# Mutating a nanobody against a Nitrincola dienelactone hydrolase domain

The target is a dienelactone hydrolase domain-containing protein from Nitrincola, possibly just one domain of it: MTKIITQTIDNLKFSHQYVHATNTKTPKTLLLYPTWAGITEFEQKTAHKMADLGWNVWIIDVFGQDTDLSDLDNRRRAMNKILSDYEQLQKRLRAFAKFALQQDENSGYASVMGYCLGGLCAIQSTLWVEEVIQGVSLHGLLNFPKPAISLQNKSLLILNGASDPMVSIDDIAHIRDYLNTMNIDWTFVDLGHAMHSFAIPDANSPERGVAYLLSADRKSWYYLVSFLNTQK

The starting binder is a nanobody (VHH) of 116 residues: EVKLVESGGGLVQPGGSLRLSCAASGSISSFVFIGWYRQTPGKQRDLVADINRKDTTNYGDSVKGRFTISRDNTKNTVYLQMNSLKPEDTAVYYCYGMGRNMLTYWGQGTQVTVSS

Folding the sequences together gives this model.
């Protein structure tokens, strides 16, 4: 039940999926950033849950419609390319938010959320995109360059798995110091025993540090919904 | 950027043994897990073995009991000891690893041929 809407950036096509808000006359705009696997049934189900809560949801095709994500090696190459050029990533994130806000009625502002690689995208979007006022990262990647931030009035919620081996103790210390120094309104939640992909029901490779955990999934959902609704 | 370089491939008779090495240009202790995949002509890459930071090992079903993965952090090297080799083990063997931020790296591969 998602509608595909295509955006062109620098002659590349991005096939986003859109879910219209239900049960509200004044919907708010949410951008949902997927894992490195791209847009899957998980993101579609998540988007419908948020649409039922009054959000116009854009599931963002971060990689572009022509990027092959069908196997592990292709996903690796696509993600490494994104993580090698943060200026290009930030340019895309600005374009995604502006495009979404041009497509329907809104306040002129957006909120973002994302999982895994999408968590990194949500943080970057909140820090570097003027129109994005809130961001939520779920088991996100937290190692990225930390230059000075000029944008104001930003709010971040970081939902981290305490046993996530993709995120080191040093990564956590560095991001907390960075957000403090830049005077960002931030909340960091460390979910005990949770690994990478704790919110993804099909994740089941604990020997690789990747596993679903029901308690962390439930807690993170309550926290993210409560956080996103503070803008009402 | 970390580079992974395989060595130790070659021709061996059925029932023989071979030891593969994967040398990393950076510290292998920084990898969440590191190990080996193999690819036969016309097929996708299959997991052979991997090892995580806590030395927990994982093996593909067809190699359990015959292959042993190990690592030496001081040499930044991962080893695959292959015993009781069969013609079905003929493949290109690739080293791979996943580190922080889910960055993954593949080696260029080394040929293993098991033939009379």
């Amino acid at each position: 039940m998602t509608k595909i809407i295509t955006q062109t950036i620098d002659n590349l096509k991005f096939s986003h999926q859109y879910v219209h808000a239900t049960n509200t006359k004044t919907p708010k705009t949410l951008l949902l950033y997927p894992t490195w696997a791209g847009i899957t049934e998980f993101e579609q189900k998540t988007a419908h849950k948020m649409a039922d809560l009054g959000w116009n949801v854009w599931i963002i095709d971060v990689f572009g419609q022509d990027t092959d994500l069908s196997d592990l090696d292709n996903r690796r190459r696509a993600m490494n390319k994104i993580l090698s050029d943060y200026e290009q990533l930030q340019k895309r994130l600005r374009a995604f938010a502006k495009f979404a806000l041009q497509q329907d009625e809104n306040s002129g502002y957006a909120s973002v959320m994302g999982y895994c690689l999408g968590g990194l995208c949500a943080i970057q979007s909140t820090l570097w995109v003027e129109e994005v006022i809130q961001g939520v990262s779920l088991h996100g990647l937290l190692n990225f360059p930390k230059p000075a931030i000029s944008l104001q009035n930003k709010s971040l919620l970081i939902l981290n798995g305490a046993s996530d081996p993709m995120v080191s103790i040093d990564d956590i210390a560095h991001i907390r110091d960075y957000l403090n120094t830049m005077n960002i309104d931030w909340t960091f939640v460390d979910l005990g025993h949770a690994m990478h992909s704790f919110a993804i029901p099909d994740a089941n490779s604990p020997e690789r540090g990747v596993a679903y955990l029901l308690s962390a999934d439930r807690k993170s959902w309550y926290y993210l919904v409560s956080f996103l609704n503070t803008q009402k | 950027e970390v580079k992974l370089v395989e060595s130790g491939g070659g021709l061996v008779q059925p029932g023989g043994s071979l030891r593969l090495s994967c040398a990393a240009s950076g510290s292998i202790s920084s990898f969440v897990f590191i190990g080996w995949y193999r690819q036969t002509p016309g097929k996708q890459r299959d997991l052979v073995a991997d090892i995580n930071r806590k030395d927990t090992t994982n093996y593909g079903d067809s190699v359990k009991g015959r292959f042993t993965i190990s690592r030496d952090n001081t040499k930044n090297t991962v080893y695959l000891q292959m015993n009781s080799l069969k013609p079905e083990d003929t493949a290109v063997y690739y080293c791979y690893g996943m580190g922080r931020n889910m960055l993954t790296y593949w080696g260029q591969g080394t040929q293993v041929t098991v033939s009379s």

The site combines helical target residues, including Arg76, Met79 and Asn80, with loops carrying Trp36, Leu141 to Asn143, Pro165, Met166 and Pro206 to Gly209. At the start, the binder's CDR1 and CDR2 meet the target around Pro165 and Arg208. In CDR3, Met102 nestles among the target's Trp36, Met79, Cys116, Leu141, Met166 and His196.

All structures and binding effects here, however believable, are computed and not measured. Residues are numbered sequentially along each chain, not by an antibody scheme. Every mutation is made in the binder, on the best design so far, and is compared with that design.

## 1. p.Leu103Ile

What happens when Leu103 in CDR3 becomes its isomer, isoleucine?

Prediction: The effect is negative, and the starting design stays. Leu103 only grazes the target's Asn80 and Leu83, and the isoleucine cannot be placed with confidence. Branching closer to the backbone may suit this loop less well, but without a reliable pose that is conjecture.

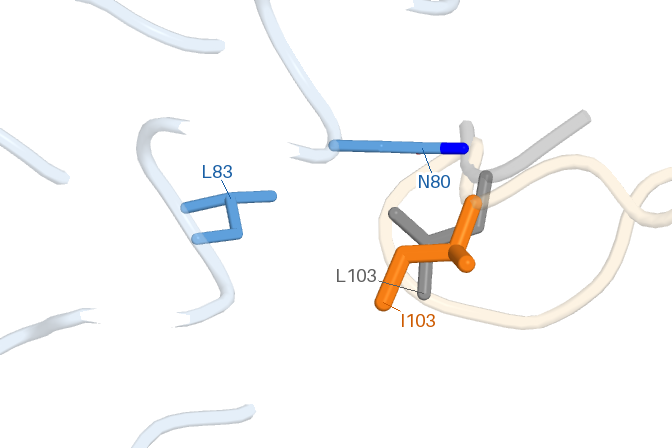
The p.Leu103Ile mutation beside target Asn80 and Leu83, with the old side chain gray, the new one orange and the target's residues blue. Throughout, dashed lines are the polar contacts of just the one model drawn; the text counts only contacts that most of the models share.

## 2. p.Arg53Tyr

How does the design respond to tyrosine in place of Arg53 in CDR2?

Prediction: The effect is strongly positive, and this mutant becomes the best design so far. Arginine hardly reaches the target's Pro165, whereas tyrosine rests against both Pro165 and Gly209. A flat ring probably suits this surface, since proline offers a nonpolar face and glycine leaves its backbone accessible.

Other contacts shift too. The binder's Val32 now meets target Arg208, and its Tyr96 packs against and hydrogen-bonds to target Arg76. Binder Trp106 lets go of target Asp73 and Arg76, and binder Met98 eases off target Met166.

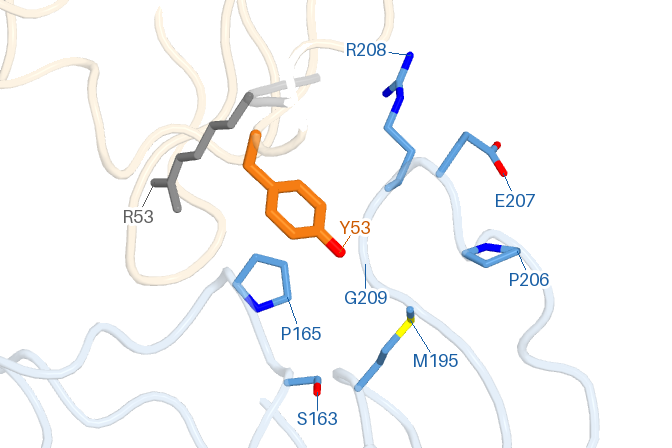
The p.Arg53Tyr mutation with target Pro165, Arg208, Gly209 and their neighbors.

## 3. p.Asn52Ser

What follows from shortening Asn52 in CDR2 to serine?

Prediction: The effect is neutral, so Asn52 is kept. Both residues hydrogen-bond to the backbone of target Glu207, which suggests that either small polar side chain can do this job. The binder's Tyr53, Thr56 and Met98 pick up contacts with target Arg208, Glu207 and Trp36, respectively, without a net benefit.

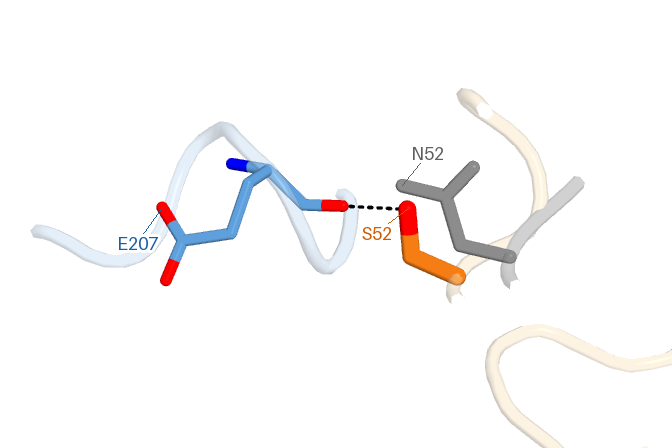
The p.Asn52Ser mutation next to target Glu207.

## 4. p.Phe33Asn

What does asparagine do in place of Phe33 in CDR1?

Prediction: This mutant has a negative effect and is set aside. Phe33 lies against the target's Arg208, while asparagine only brushes it. An aromatic face is a good partner for arginine's long chain and flat, charged tip, and a short amide probably covers too little of either.

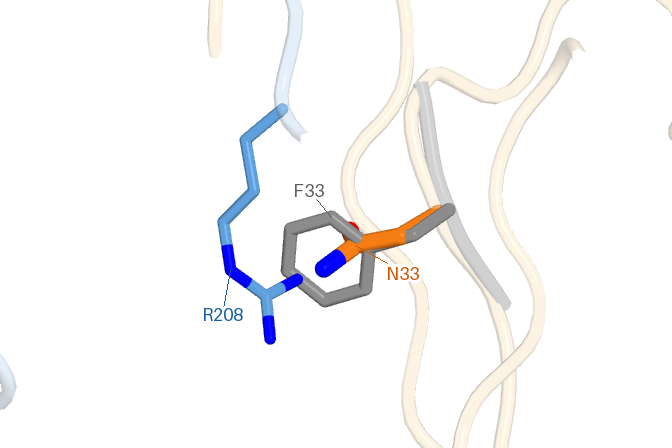
The p.Phe33Asn mutation beside target Arg208.

## 5. p.Phe33Gly

And if Phe33 becomes glycine?

Prediction: Here the effect is strongly negative, and Phe33 stays. The ring that met target Arg208 is gone, and the model gives no dependable placement for the glycine. The structural explanation is therefore uncertain, though the result fits the idea that Arg208 needs a sizable side chain to lean on.

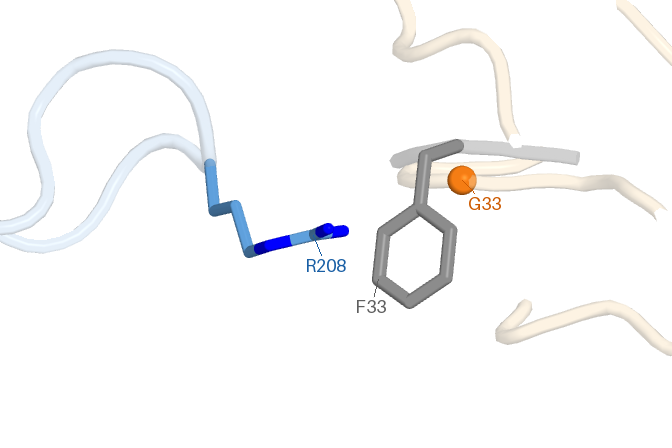
The p.Phe33Gly mutation near target Arg208.

## 6. p.Met98Gln

How does polar glutamine compare with Met98 in CDR3?

Prediction: The effect comes out negative, leaving the best design so far unchanged. Methionine and glutamine are similar in length, and each makes only glancing contact with the target's Met166. The contacts do not explain the difference.

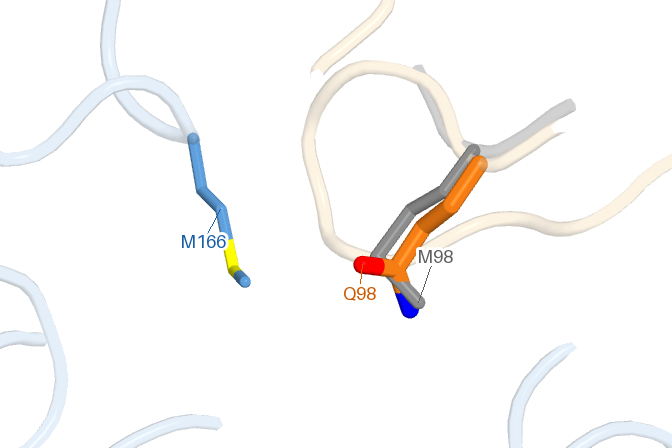
The p.Met98Gln mutation beside target Met166.

## 7. p.Arg100Thr

What comes of exchanging Arg100 in CDR3 for threonine?

Prediction: The effect is essentially neutral, and Arg100 is retained. Arginine packs against the target's Asp171 and forms a salt bridge with it, while threonine settles against target Met166 instead. The binder's Leu103 also loses its packing with target Asn80, and Thr104 its backbone hydrogen bond to that residue. The new contact may offset these losses, or the salt bridge may be worth little, as is common on protein surfaces.

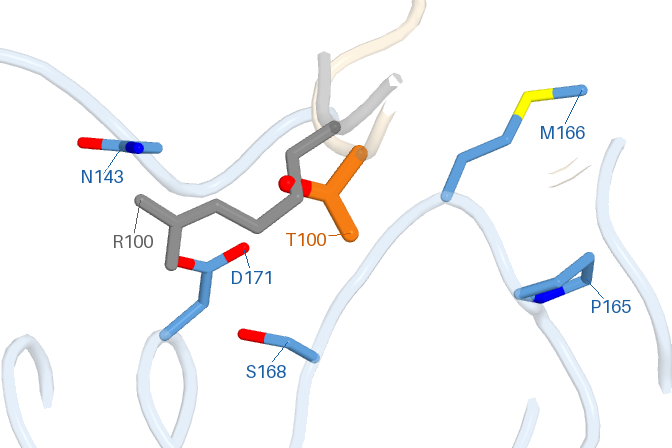
The p.Arg100Thr mutation with target Asn143, Pro165, Met166, Ser168 and Asp171.

## 8. p.Tyr53Asn

What is the effect of asparagine at position 53?

Prediction: It is strongly negative, so tyrosine remains. The ring's packing against target Pro165 and Gly209 disappears, and asparagine finds no stable contact of its own. Binder Val32 also parts from target Arg208, while binder Met98 moves back against target Met166. The amide seems too small and polar to stand in for the ring.

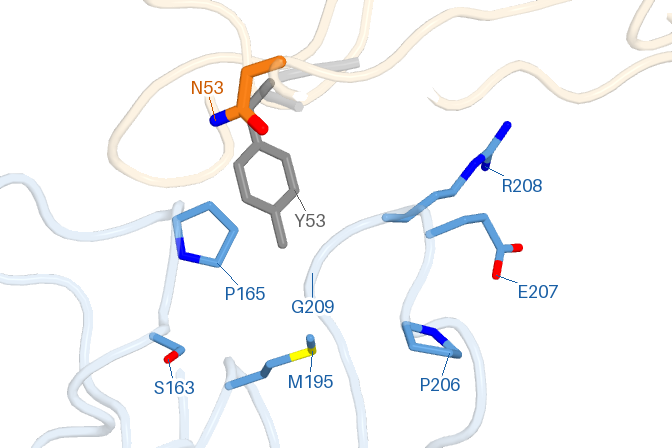
The p.Tyr53Asn mutation with the target surface around Pro165 and Gly209.

## 9. p.Tyr96Trp

How does the design fare when Tyr96, at the base of CDR3, becomes tryptophan?

Prediction: A negative effect results, and the mutation is dropped. Tryptophan still packs against the target's Arg76 but lacks tyrosine's hydrogen bond to it. Elsewhere, binder Val32 loses touch with target Arg208. That second change hints that the larger ring system may shift how the nanobody sits.

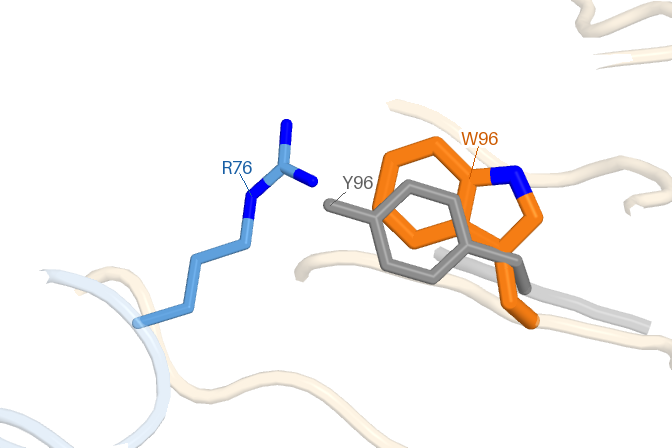
The p.Tyr96Trp mutation beside target Arg76.

## 10. p.Tyr53Phe

What happens when Tyr53 loses its hydroxyl to become phenylalanine?

Prediction: The effect is neutral, and the best design so far keeps tyrosine. Phenylalanine covers target Pro165 and Gly209 just as tyrosine does. Because the two differ only by the hydroxyl, the benefit at this position appears to come from the ring.

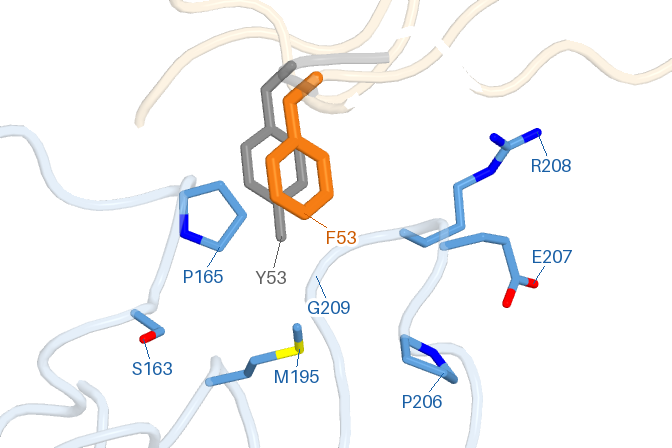
The p.Tyr53Phe mutation with target Pro165, Gly209 and surrounding residues.

## 11. p.Tyr96Phe

What does the same exchange do at Tyr96?

Prediction: This time the effect is positive, and the mutant becomes the best design so far, carrying p.Arg53Tyr/p.Tyr96Phe. Phenylalanine keeps the packing against target Arg76 and gives up the hydrogen bond. The contacts alone do not explain the gain, though the hydroxyl may cost more to strip of water than its bond repays. Tryptophan lacks that bond too, so its poorer result more likely reflects size or shape.

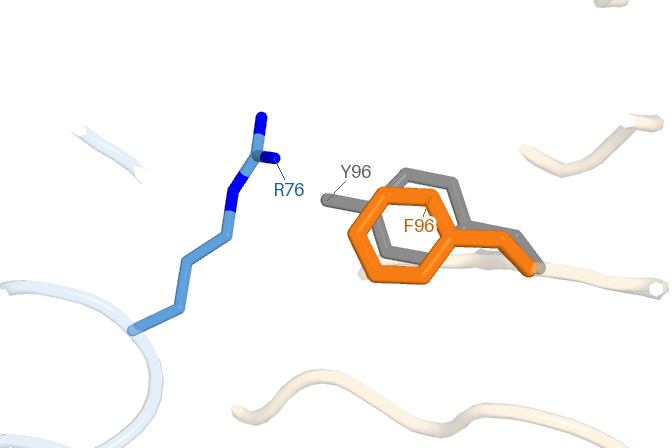
The p.Tyr96Phe mutation next to target Arg76.

## 12. p.Asn101Arg

How does a long, charged arginine behave in place of Asn101 in CDR3?

Prediction: Its effect is strongly negative, and Asn101 stays. Asparagine packs against target Leu141 and Asn143 and hydrogen-bonds to the backbone of Asn143. Arginine still touches and hydrogen-bonds to Asn143, but loses both the backbone bond and the Leu141 contact. Next door, binder Arg100 trades its salt bridge with target Asp171 for contact with Ser168. The bulkier residue probably fits this partly nonpolar spot poorly and disturbs its neighbor.

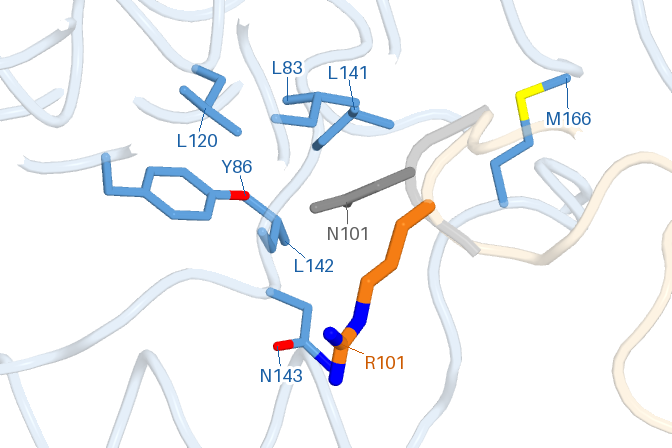
The p.Asn101Arg mutation among target residues including Leu141, Leu142, Asn143 and Met166.

## 13. p.Tyr53Thr

What does small, branched threonine do at position 53?

Prediction: The effect is negative by a wide margin, so Tyr53 is kept. Threonine holds no lasting contact with the target, leaving Pro165 and Gly209 without the ring. Binder Val32 separates from target Arg208 and binder Asn101 from target Leu141, although binder Met98 regains target Met166. Like asparagine, threonine is probably too short to span this surface.

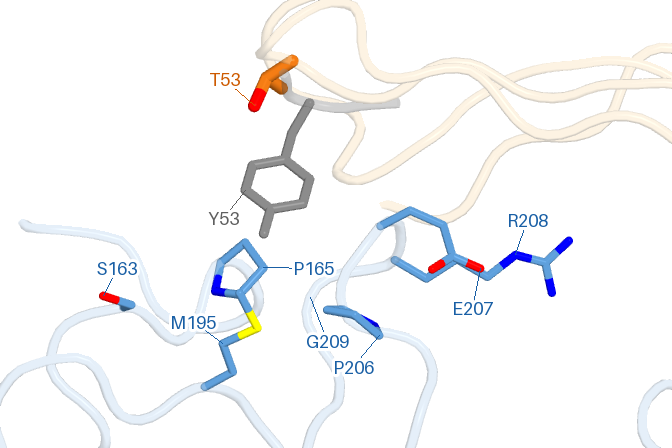
The p.Tyr53Thr mutation near target Pro165, Arg208 and Gly209.

## 14. p.Asn101Gly

What if Asn101 is trimmed to glycine?

Prediction: The effect is negative, and the mutation is not carried forward. Glycine makes a backbone-to-backbone hydrogen bond with target Met166, but gives up the packing with Leu141 and Asn143 and the bond to the Asn143 backbone. It does less harm than arginine, which suggests that leaving this space empty costs less than filling it with a long, charged group.

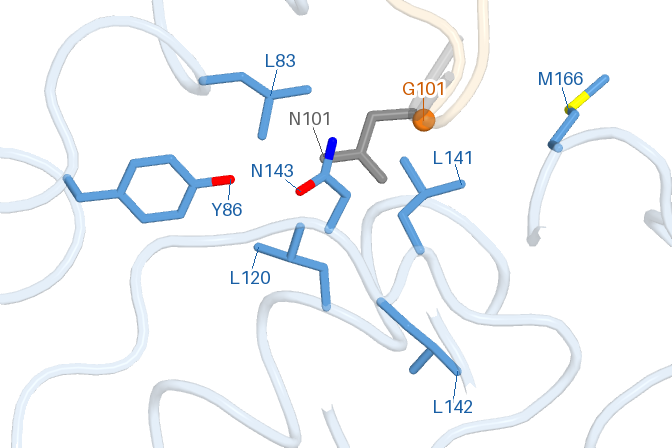
The p.Asn101Gly mutation with target Leu141, Asn143, Met166 and their neighbors.

## 15. p.Met98Gln

How does glutamine at position 98 fare now that the binder carries Phe96?

Prediction: On this background the effect is neutral, and Met98 remains. Methionine lightly touches target Trp36 and Met166, glutamine only Met166, and binder Thr104 loses a hydrogen bond to target Asn80. These contacts do not show why the mutation is tolerated here when it was negative alongside Tyr96. Any preference for methionine seems weak or dependent on context.

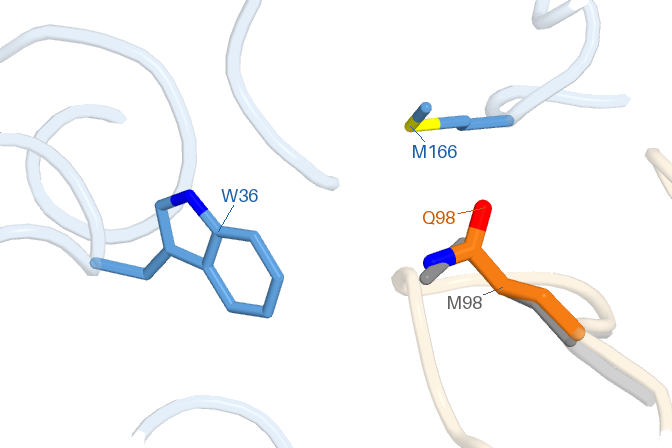
The p.Met98Gln mutation beside target Trp36 and Met166.

## 16. p.Tyr53Arg

What happens when position 53 returns to its original arginine?

Prediction: The reversal has a strongly negative effect, and tyrosine stays. Packing against target Pro165 and Gly209 shrinks to a faint touch on Pro165. Once more, binder Val32 leaves target Arg208 as binder Met98 closes on target Met166. Length is apparently no substitute for a ring, and Tyr53 keeps its advantage in the presence of Phe96.

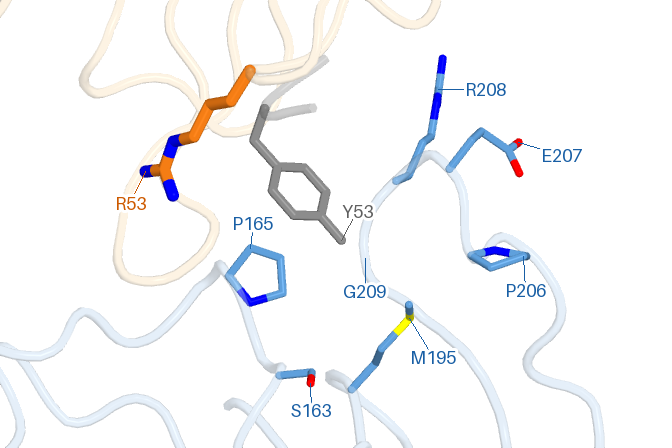
The p.Tyr53Arg mutation with target Pro165, Gly209 and nearby residues.

## 17. p.Tyr53Leu

How does leucine, nonpolar but not aromatic, compare with Tyr53?

Prediction: The effect is strongly negative, and the best design so far is unchanged. Leucine forms no persistent contact where tyrosine met target Pro165 and Gly209. Binder Val32 loses target Arg208, and new contacts from binder Met98 to target Met166 and from binder Arg100 to target Ser168 do not compensate. Hydrophobicity alone seems insufficient without the flat shape and reach of a ring.

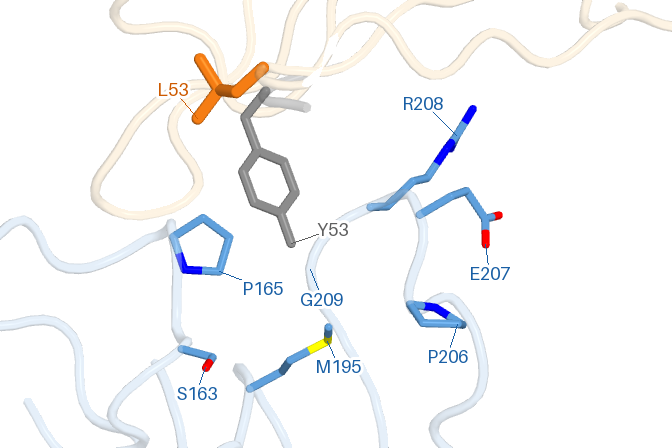
The p.Tyr53Leu mutation facing the target residues around Pro165 and Gly209.

## The resulting design

The overall best is p.Arg53Tyr/p.Tyr96Phe: EVKLVESGGGLVQPGGSLRLSCAASGSISSFVFIGWYRQTPGKQRDLVADINYKDTTNYGDSVKGRFTISRDNTKNTVYLQMNSLKPEDTAVYYCFGMGRNMLTYWGQGTQVTVSS

Its interface is modelled with confidence, and the predicted effect relative to the starting design is strongly positive.

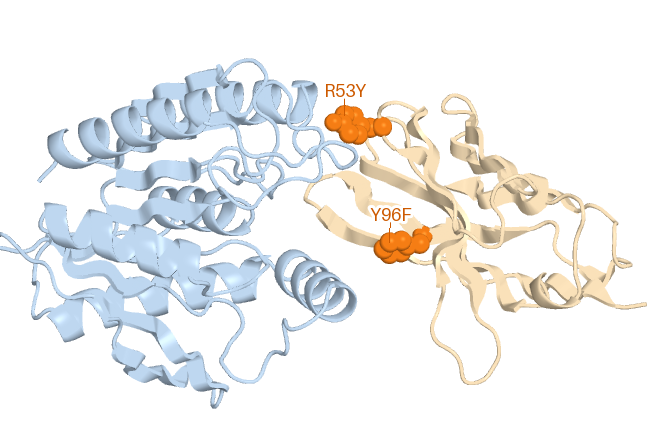
The whole final complex, with the target pale blue, the binder pale orange and the side chains that differ from the start as orange spheres.

## What does this target want from a binder?

Above all, the predictions favor an aromatic ring at binder position 53, lying against target Pro165 and Gly209. Tyrosine and phenylalanine serve about equally, while arginine, asparagine, threonine and leucine all fall far short. They also favor rings beside two target arginines: Phe33 against Arg208, and Phe96, in preference to tyrosine or tryptophan, against Arg76.

In CDR3, the predictions favor compact, polar Asn101 against target Leu141 and Asn143 and, less certainly, leucine over isoleucine at 103. There is more latitude at 52, where serine keeps the hydrogen bond to the target's Glu207 backbone, and at 100, where threonine can replace arginine. Binder Met102 in its largely nonpolar pocket, Asp50 paired with target Arg208, Val32 against target Pro165, Met166 and Arg208, and Thr104 against target Arg76 and Asn80 also form part of the modelled interface, but no mutant tests them.

The changes to avoid, according to the predictions, are removing the ring at 33 or 53, enlarging it at 96, and putting arginine or glycine at 101.